Q: The target is a heavy metal-binding domain-containing protein from Eubacteriales, possibly just one domain of it.

Target sequence: MIITTTLSVEGRTISEYLGIVSAAQVMVMPGGNKGVQRGWQAGVDGATEILLQQAASLGADAVVGVSYTPFGMNICATGTAVRLI

Starting minibinder, 94 residues: SKEEKESGKKVEKILEDLPKKERDNVREFLKDLKDGDPDVSDENKEKAIKEGREGIAIGEKYFDSLSKANQKKFLAYKRLYLVLIRMMKRKLAQ

Folding the sequences together gives this model.
Amino acid sequence: MIITTTLSVEGRTISEYLGIVSAAQVMVMPGGNKGVQRGWQAGVDGATEILLQQAASLGADAVVGVSYTPFGMNICATGTAVRLI
Amino acid sequence: SKEEKESGKKVEKILEDLPKKERDNVREFLKDLKDGDPDVSDENKEKAIKEGREGIAIGEKYFDSLSKANQKKFLAYKRLYLVLIRMMKRKLAQ
């Protein structure tokens, strides 16, 4: 399954909009530059996994318009599940 | 030491409520802290202490508006950061 921050998938056509997918994932940044960077990456990866699971349950080919936003101790992710042709 | 061993055991119990990648990140940080890695400088310890306290304060302010699942996650996060803050402050005092 394709996931992208863009509103479209290059070289493909969106045939159907299936709905919004969203996630919240605990993000721990314990200290040091490496610890902060790893925490952000782990949060992104965890939230992405949740988005892809939701999109798969809708029968999607891709998730477009993905964004990641920190809030308190969480990383919040949203996107739009779509079908492609 | 006995205190370090007991702190390590407490941290591992807290990590059970976190996703694997977050647990692994905390373990790598603890190794770097113990080994005196330059990335865990006094400046970076002080920054992490300040930001950890700020994150706890935000979570406490919004605690009642969280789902039951997210309340549980916040309490685990708070316990973890309080231990990490104490460990970093101990290193700063050396």
């Amino acid at each position: 399954m394709i996931i992208t921050t863009t509103l479209s998938v290059e070289g493909r056509t969106i045939s159907e909009y299936l709905g919004i997918v969203s996630a919240a994932q605990v993000m721990v940044m314990p200290g040091g530059n490496k610890g902060v960077q790893r925490g952000w990456q782990a949060g992104v990866d965890g939230a992405t996994e949740i988005l892809l699971q939701q999109a798969a349950s809708l029968g999607a080919d891709a998730v477009v318009g993905v964004s990641y936003t920190p809030f308190g101790m969480n990383i919040c992710a949203t996107g739009t599940a779509v079908r492609l042709i | 030491s006995k205190e370090e061993k007991e702190s390590g055991k407490k941290v591992e119990k807290i990590l059970e409520d976190l996703p694997k990648k977050e647990r692994d990140n905390v373990r790598e940080f603890l190794k770097d802290l113990k080994d005196g890695d330059p990335d865990v400088s006094d400046e970076n310890k002080e920054k992490a202490i300040k930001e950890g306290r700020e994150g706890i304060a935000i979570g406490e302010k919004y605690f009642d508006s969280l789902s039951k699942a997210n309340q549980k996650k916040f309490l685990a996060y708070k316990r973890l950061y309080l231990v990490l803050i104490r460990m970093m402050k101990r290193k700063l005092a050396q």

How does this design sit on the target?

A: All structures and outcomes here are computed predictions, not laboratory measurements. Binder helix 2 and the following loop lie along the target's M27–G32 loop and the helix after it. Helices 3 and 4 also touch that loop and reach target G72 and M73.

Q: What does the binder change E28D do?

A: E28, in helix 2, rests against target R38. The mutant scores below the starting design, our baseline. It has no reliable placement, so shorter reach toward the arginine is only a possible cause.

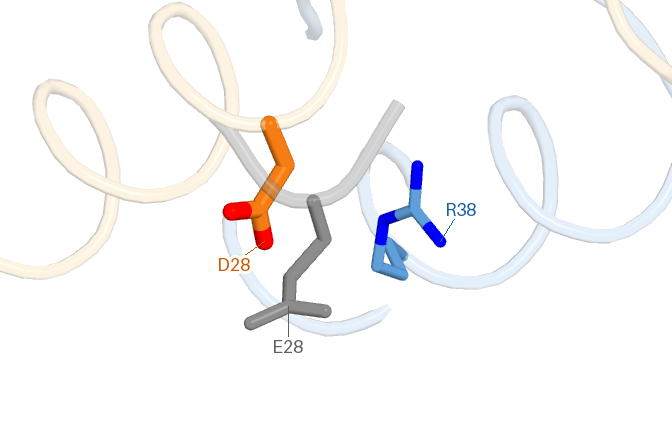
E28D beside target R38, with the old side chain gray, the new one orange and target residues blue. Each close-up shows one of several predicted models, with close polar atoms joined by dashes; some don't hold up in repeat predictions, and the text doesn't count them.

Q: And N44T, in helix 3?

A: N44 touches target G32. The change is predicted to be deleterious. The binder's position becomes uncertain; perhaps branched threonine fits poorly against this glycine-rich loop.

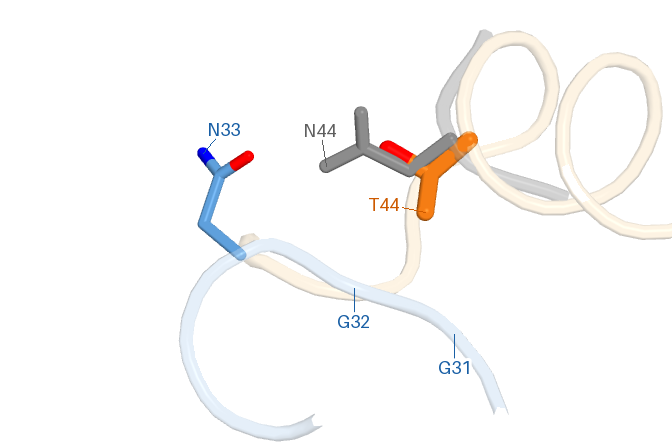
N44T laid onto the baseline pose, near target G31, G32 and N33.

Q: What about P19H?

A: This loop proline grazes target Q25 and V26. By the model, the mutant is less likely to bind. No dependable pose emerges to explain why.

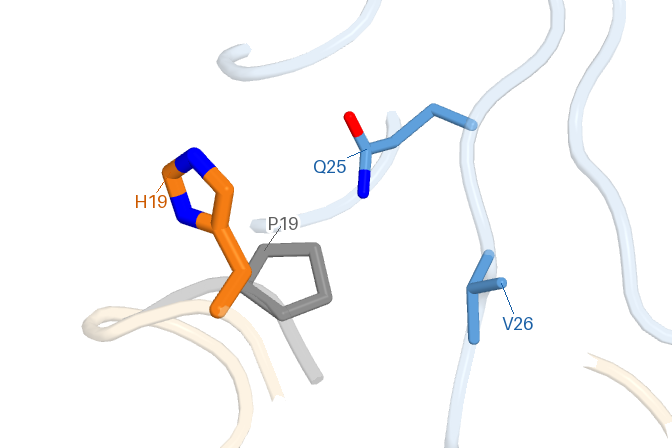
P19H laid onto the baseline pose, near target Q25 and V26.

Q: How does Y77V fare?

A: Y77, in helix 4, lies against target V28 and M73. The modelled interface improves greatly, and this mutant becomes the baseline. Valine keeps both contacts and adds target V26, while binder N70 and K73 gain hydrogen bonds to the target strand's backbone. Helix 2 gains a contact with target P30 but loses its bonds to target V28. The smaller hydrophobic side chain probably lets helix 4 settle closer.

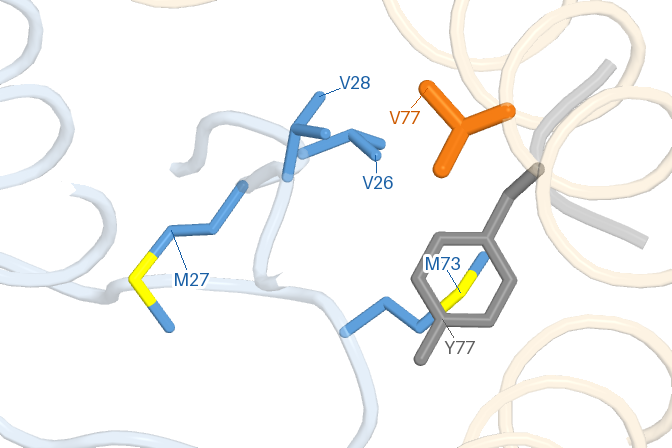
Y77V among target V26, M27, V28 and M73.

Q: What happens with N70G?

A: N70, in helix 4, hydrogen-bonds to the backbone of target A24 and V26 and touches target Q25. The mutant scores below the baseline. Glycine only brushes target V26, suggesting that those bonds help anchor the helix.

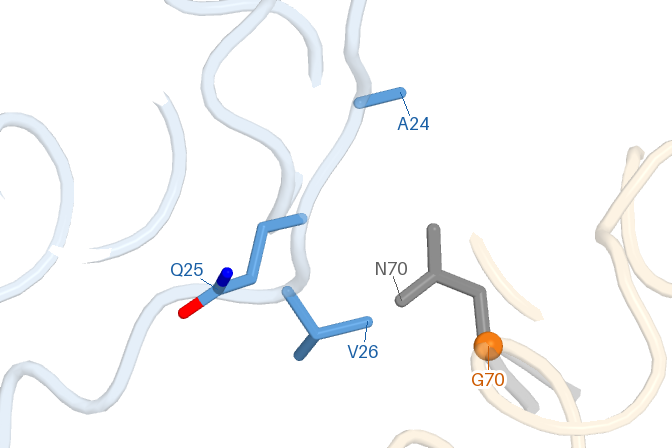
N70G beside target A24, Q25 and V26.

Q: And Y62N?

A: Y62, in helix 3, leans on target F71. The change is predicted to be neutral, so the baseline stays. Asparagine hardly reaches the ring, implying that this contact contributes little.

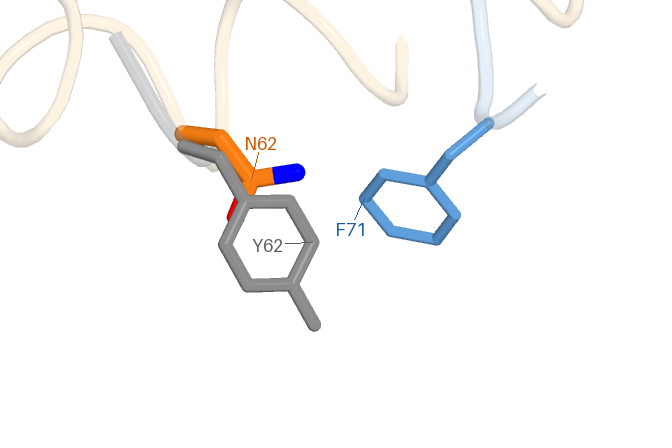
Y62N beside target F71.

Q: What about Y62H instead?

A: Replacing the same tyrosine against target F71, it scores level with the baseline and is not kept. Histidine preserves the contact, and the position appears tolerant.

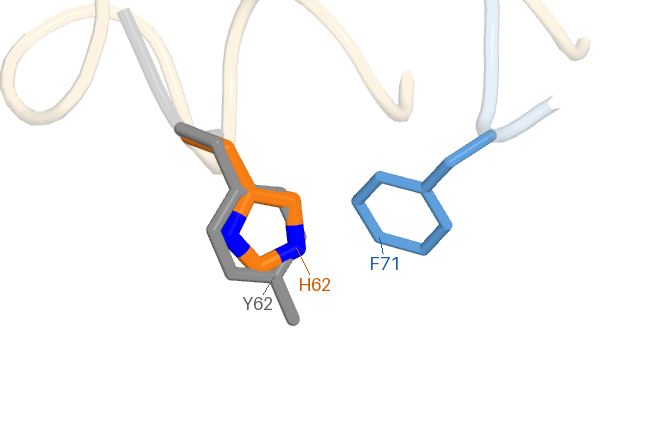
Y62H beside target F71.

Q: What does G59N do?

A: G59, in helix 3, has no steady target contact. The mutant is more likely to bind, by the model, and becomes the baseline, retaining Y77V. Asparagine sits against target M73 and hydrogen-bonds to its backbone and to target N74; binder I56 also gains contact with that methionine. A short polar side chain seems to reach partners that glycine cannot.

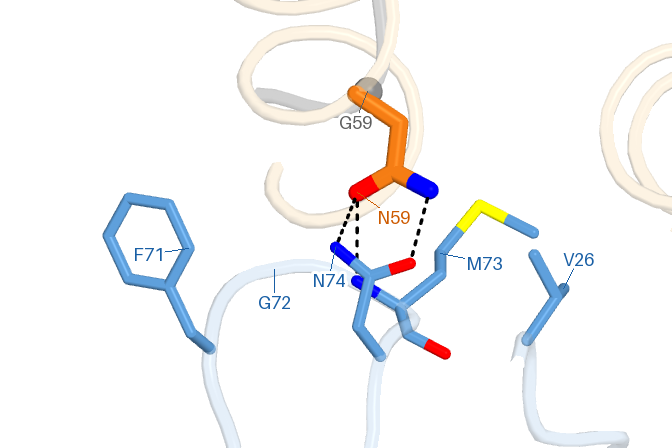
G59N near target V26 and F71–N74.

Q: And V26W, in the binder's helix 2?

A: This valine touches target P30. The modelled interface deteriorates. Tryptophan keeps that contact and adds target V28, so the contacts alone do not explain the result; its bulk may be awkward here.

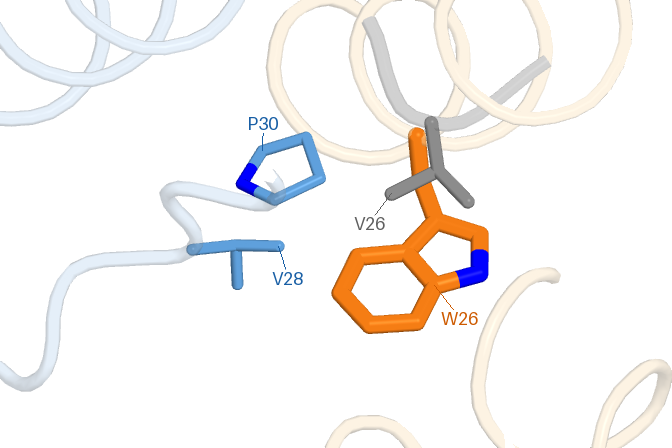
Binder V26W beside target V28 and P30.

Q: How about L66R?

A: L66, in a loop, just skims target N74. The change is predicted to be deleterious. Arginine hydrogen-bonds to that asparagine, but binder N59 loses its hold on target M73, and binder N70 its packing against target V26. The new bond may displace more useful interactions.

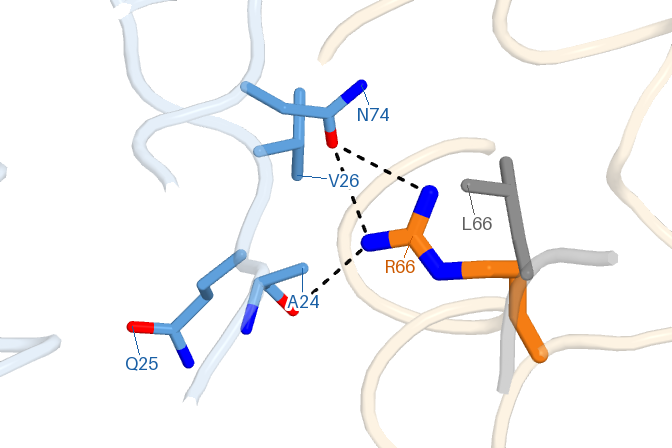
L66R near target A24, Q25, V26 and N74.

Q: What comes of I58V?

A: I58, in helix 3, contacts target F71 and G72. The prediction is essentially unchanged, and the baseline stands. Valine keeps both contacts, so the extra carbon appears dispensable.

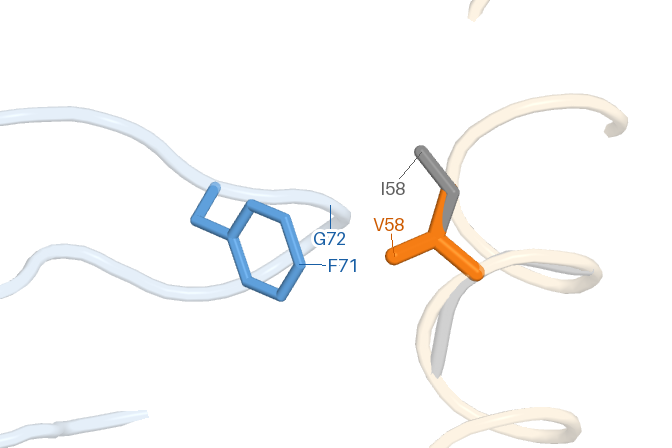
I58V beside target F71 and G72.

Q: And F29A?

A: F29, in helix 2, covers target P30 and G31. The mutant scores far below the baseline. Alanine reaches only the proline, and binder N25 loses contact with target P30 and G35. New salt bridges elsewhere do not compensate. A broad ring probably suits the exposed proline and glycine surface.

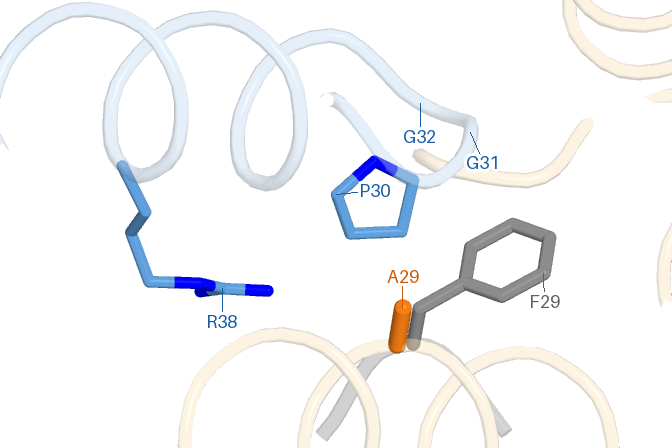
F29A near target P30, G31, G32 and R38.

Q: What about E22F?

A: E22, also in helix 2, rests on target V28. The model makes this mutant much less likely to bind. Phenylalanine adds target M27 and A42, but target V26 loses its packing with binder N70 and its backbone bond to binder K73. The ring may shift the binder enough to loosen helix 4.

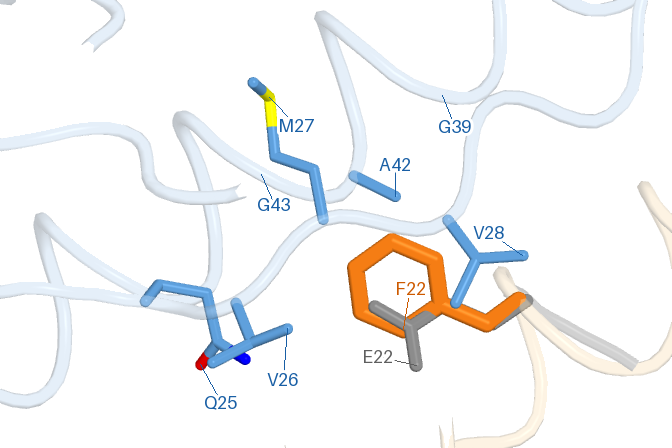
E22F near target V26, M27, V28 and A42.

Q: How does N44Y compare?

A: The baseline's asparagine still touches target G32. The modelled interface deteriorates sharply. Tyrosine keeps that contact and hydrogen-bonds to the backbone of target G31, yet binder N25 loses packing and binder N70 loses its bond to target A24. Together with N44T, this suggests that asparagine's particular size and shape suit the spot.

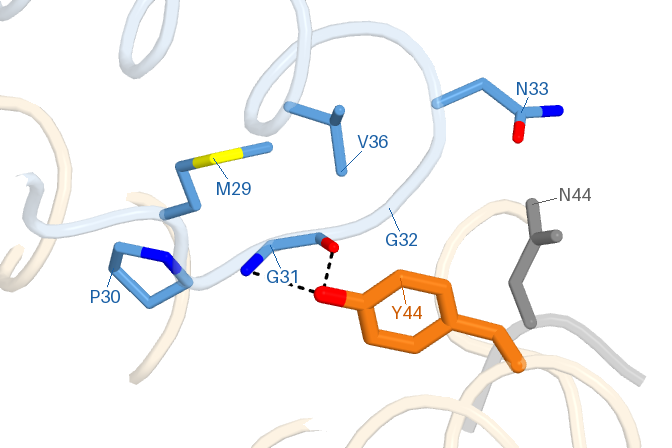
N44Y near target M29–N33 and V36.

Q: And I58T?

A: The isoleucine lies against target F71 and G72. This change is predicted to be neutral and is not carried forward. Threonine holds both contacts, as valine does, so a smaller branched residue seems sufficient even when polar.

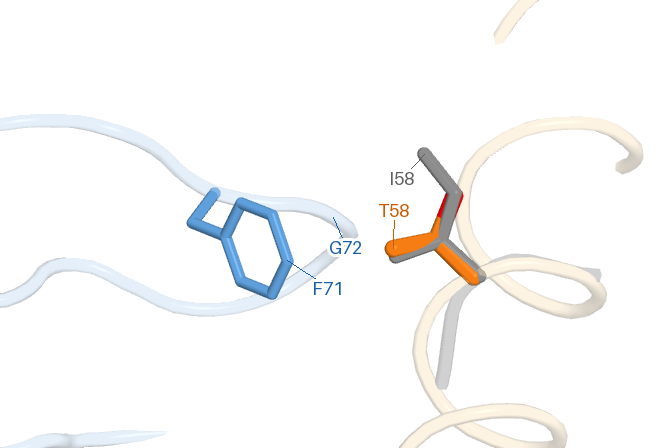
I58T beside target F71 and G72.

Q: What does Y81P do?

A: Y81, in helix 4, contacts target M29 and M73 and hydrogen-bonds to the former's backbone. The mutant scores far below the baseline and cannot be placed with confidence. Proline removes both ring and hydroxyl and may kink the helix; this mutant cannot separate those effects.

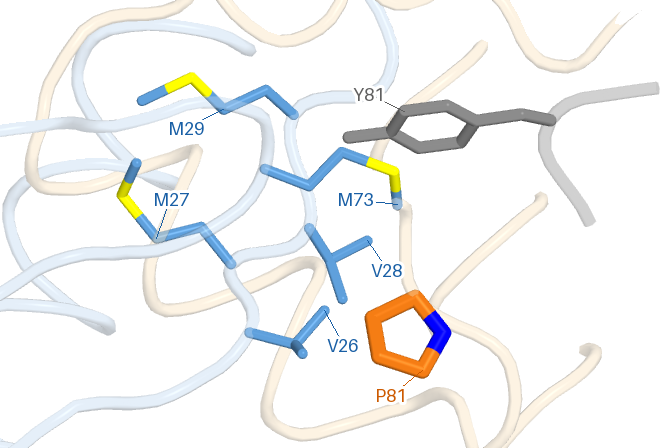
Y81P laid onto the baseline pose, near target V28, M29 and M73.

Q: How about K21A?

A: K21, in helix 2, forms a salt bridge with target D45. By the model, the mutant is about as likely to bind, and the baseline stays. Alanine loses the bridge and merely grazes target A42, so that charge pair seems to matter little.

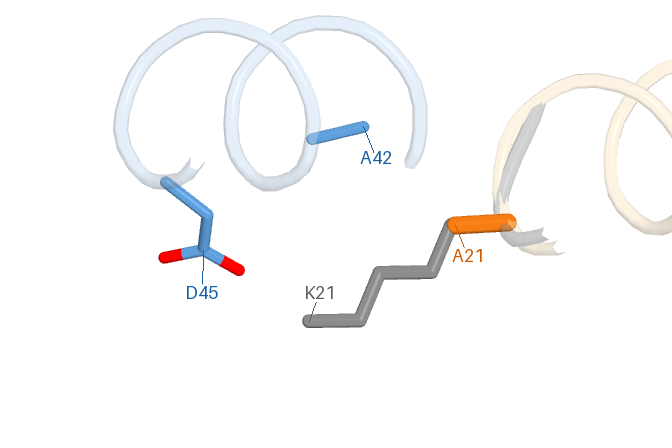
K21A beside target A42 and D45.

Q: And V77K?

A: V77 nestles among target V26, V28 and M73. The change is predicted to be strongly deleterious. There is no trustworthy pose, but a long, charged side chain plausibly suits this hydrophobic patch poorly.

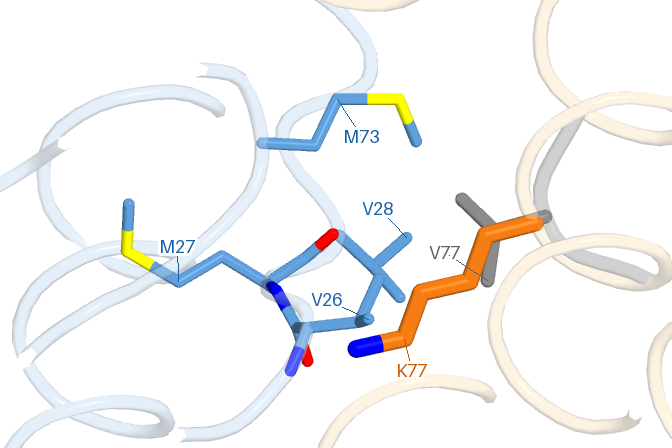
V77K laid onto the baseline pose, near target V26, M27, V28 and M73.

Q: Which design comes out best overall?

A: The one carrying Y77V and G59N, which scores far above the start and has a confidently predicted interface.

Its sequence: SKEEKESGKKVEKILEDLPKKERDNVREFLKDLKDGDPDVSDENKEKAIKEGREGIAINEKYFDSLSKANQKKFLAVKRLYLVLIRMMKRKLAQ

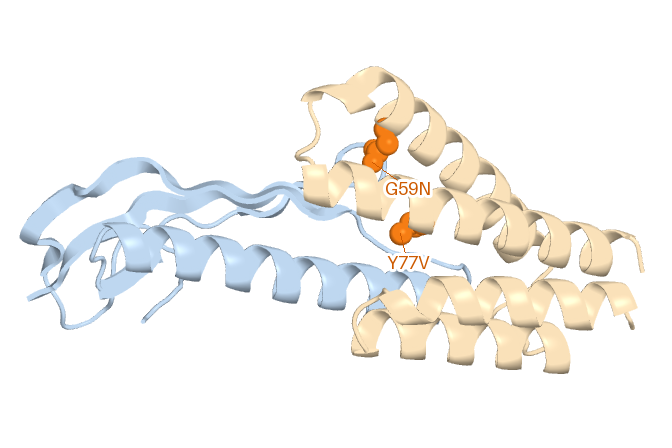
The whole final complex, with the target pale blue, the binder pale orange and the Y77V and G59N side chains as orange spheres.

Q: So what does this target want from a binder?

A: The predictions favor a small hydrophobic side chain at binder position 77, against target V26, V28 and M73. Around it, they favor asparagines at binder positions 59 and 70, which hydrogen-bond to the target's backbone. Along the target's M29–G32 stretch, they favor keeping the binder's aromatic F29 and Y81, compact V26 and polar N44. Binder P19 and E28 also score above their tested replacements, for unclear reasons, while positions 21, 58 and 62 tolerate the changes tried.

They disfavor large aromatics at binder positions 22, 26 and 44, tyrosine or lysine at 77, arginine at 66 and proline at 81. An added contact is not enough in these models, especially when it costs backbone hydrogen bonds elsewhere.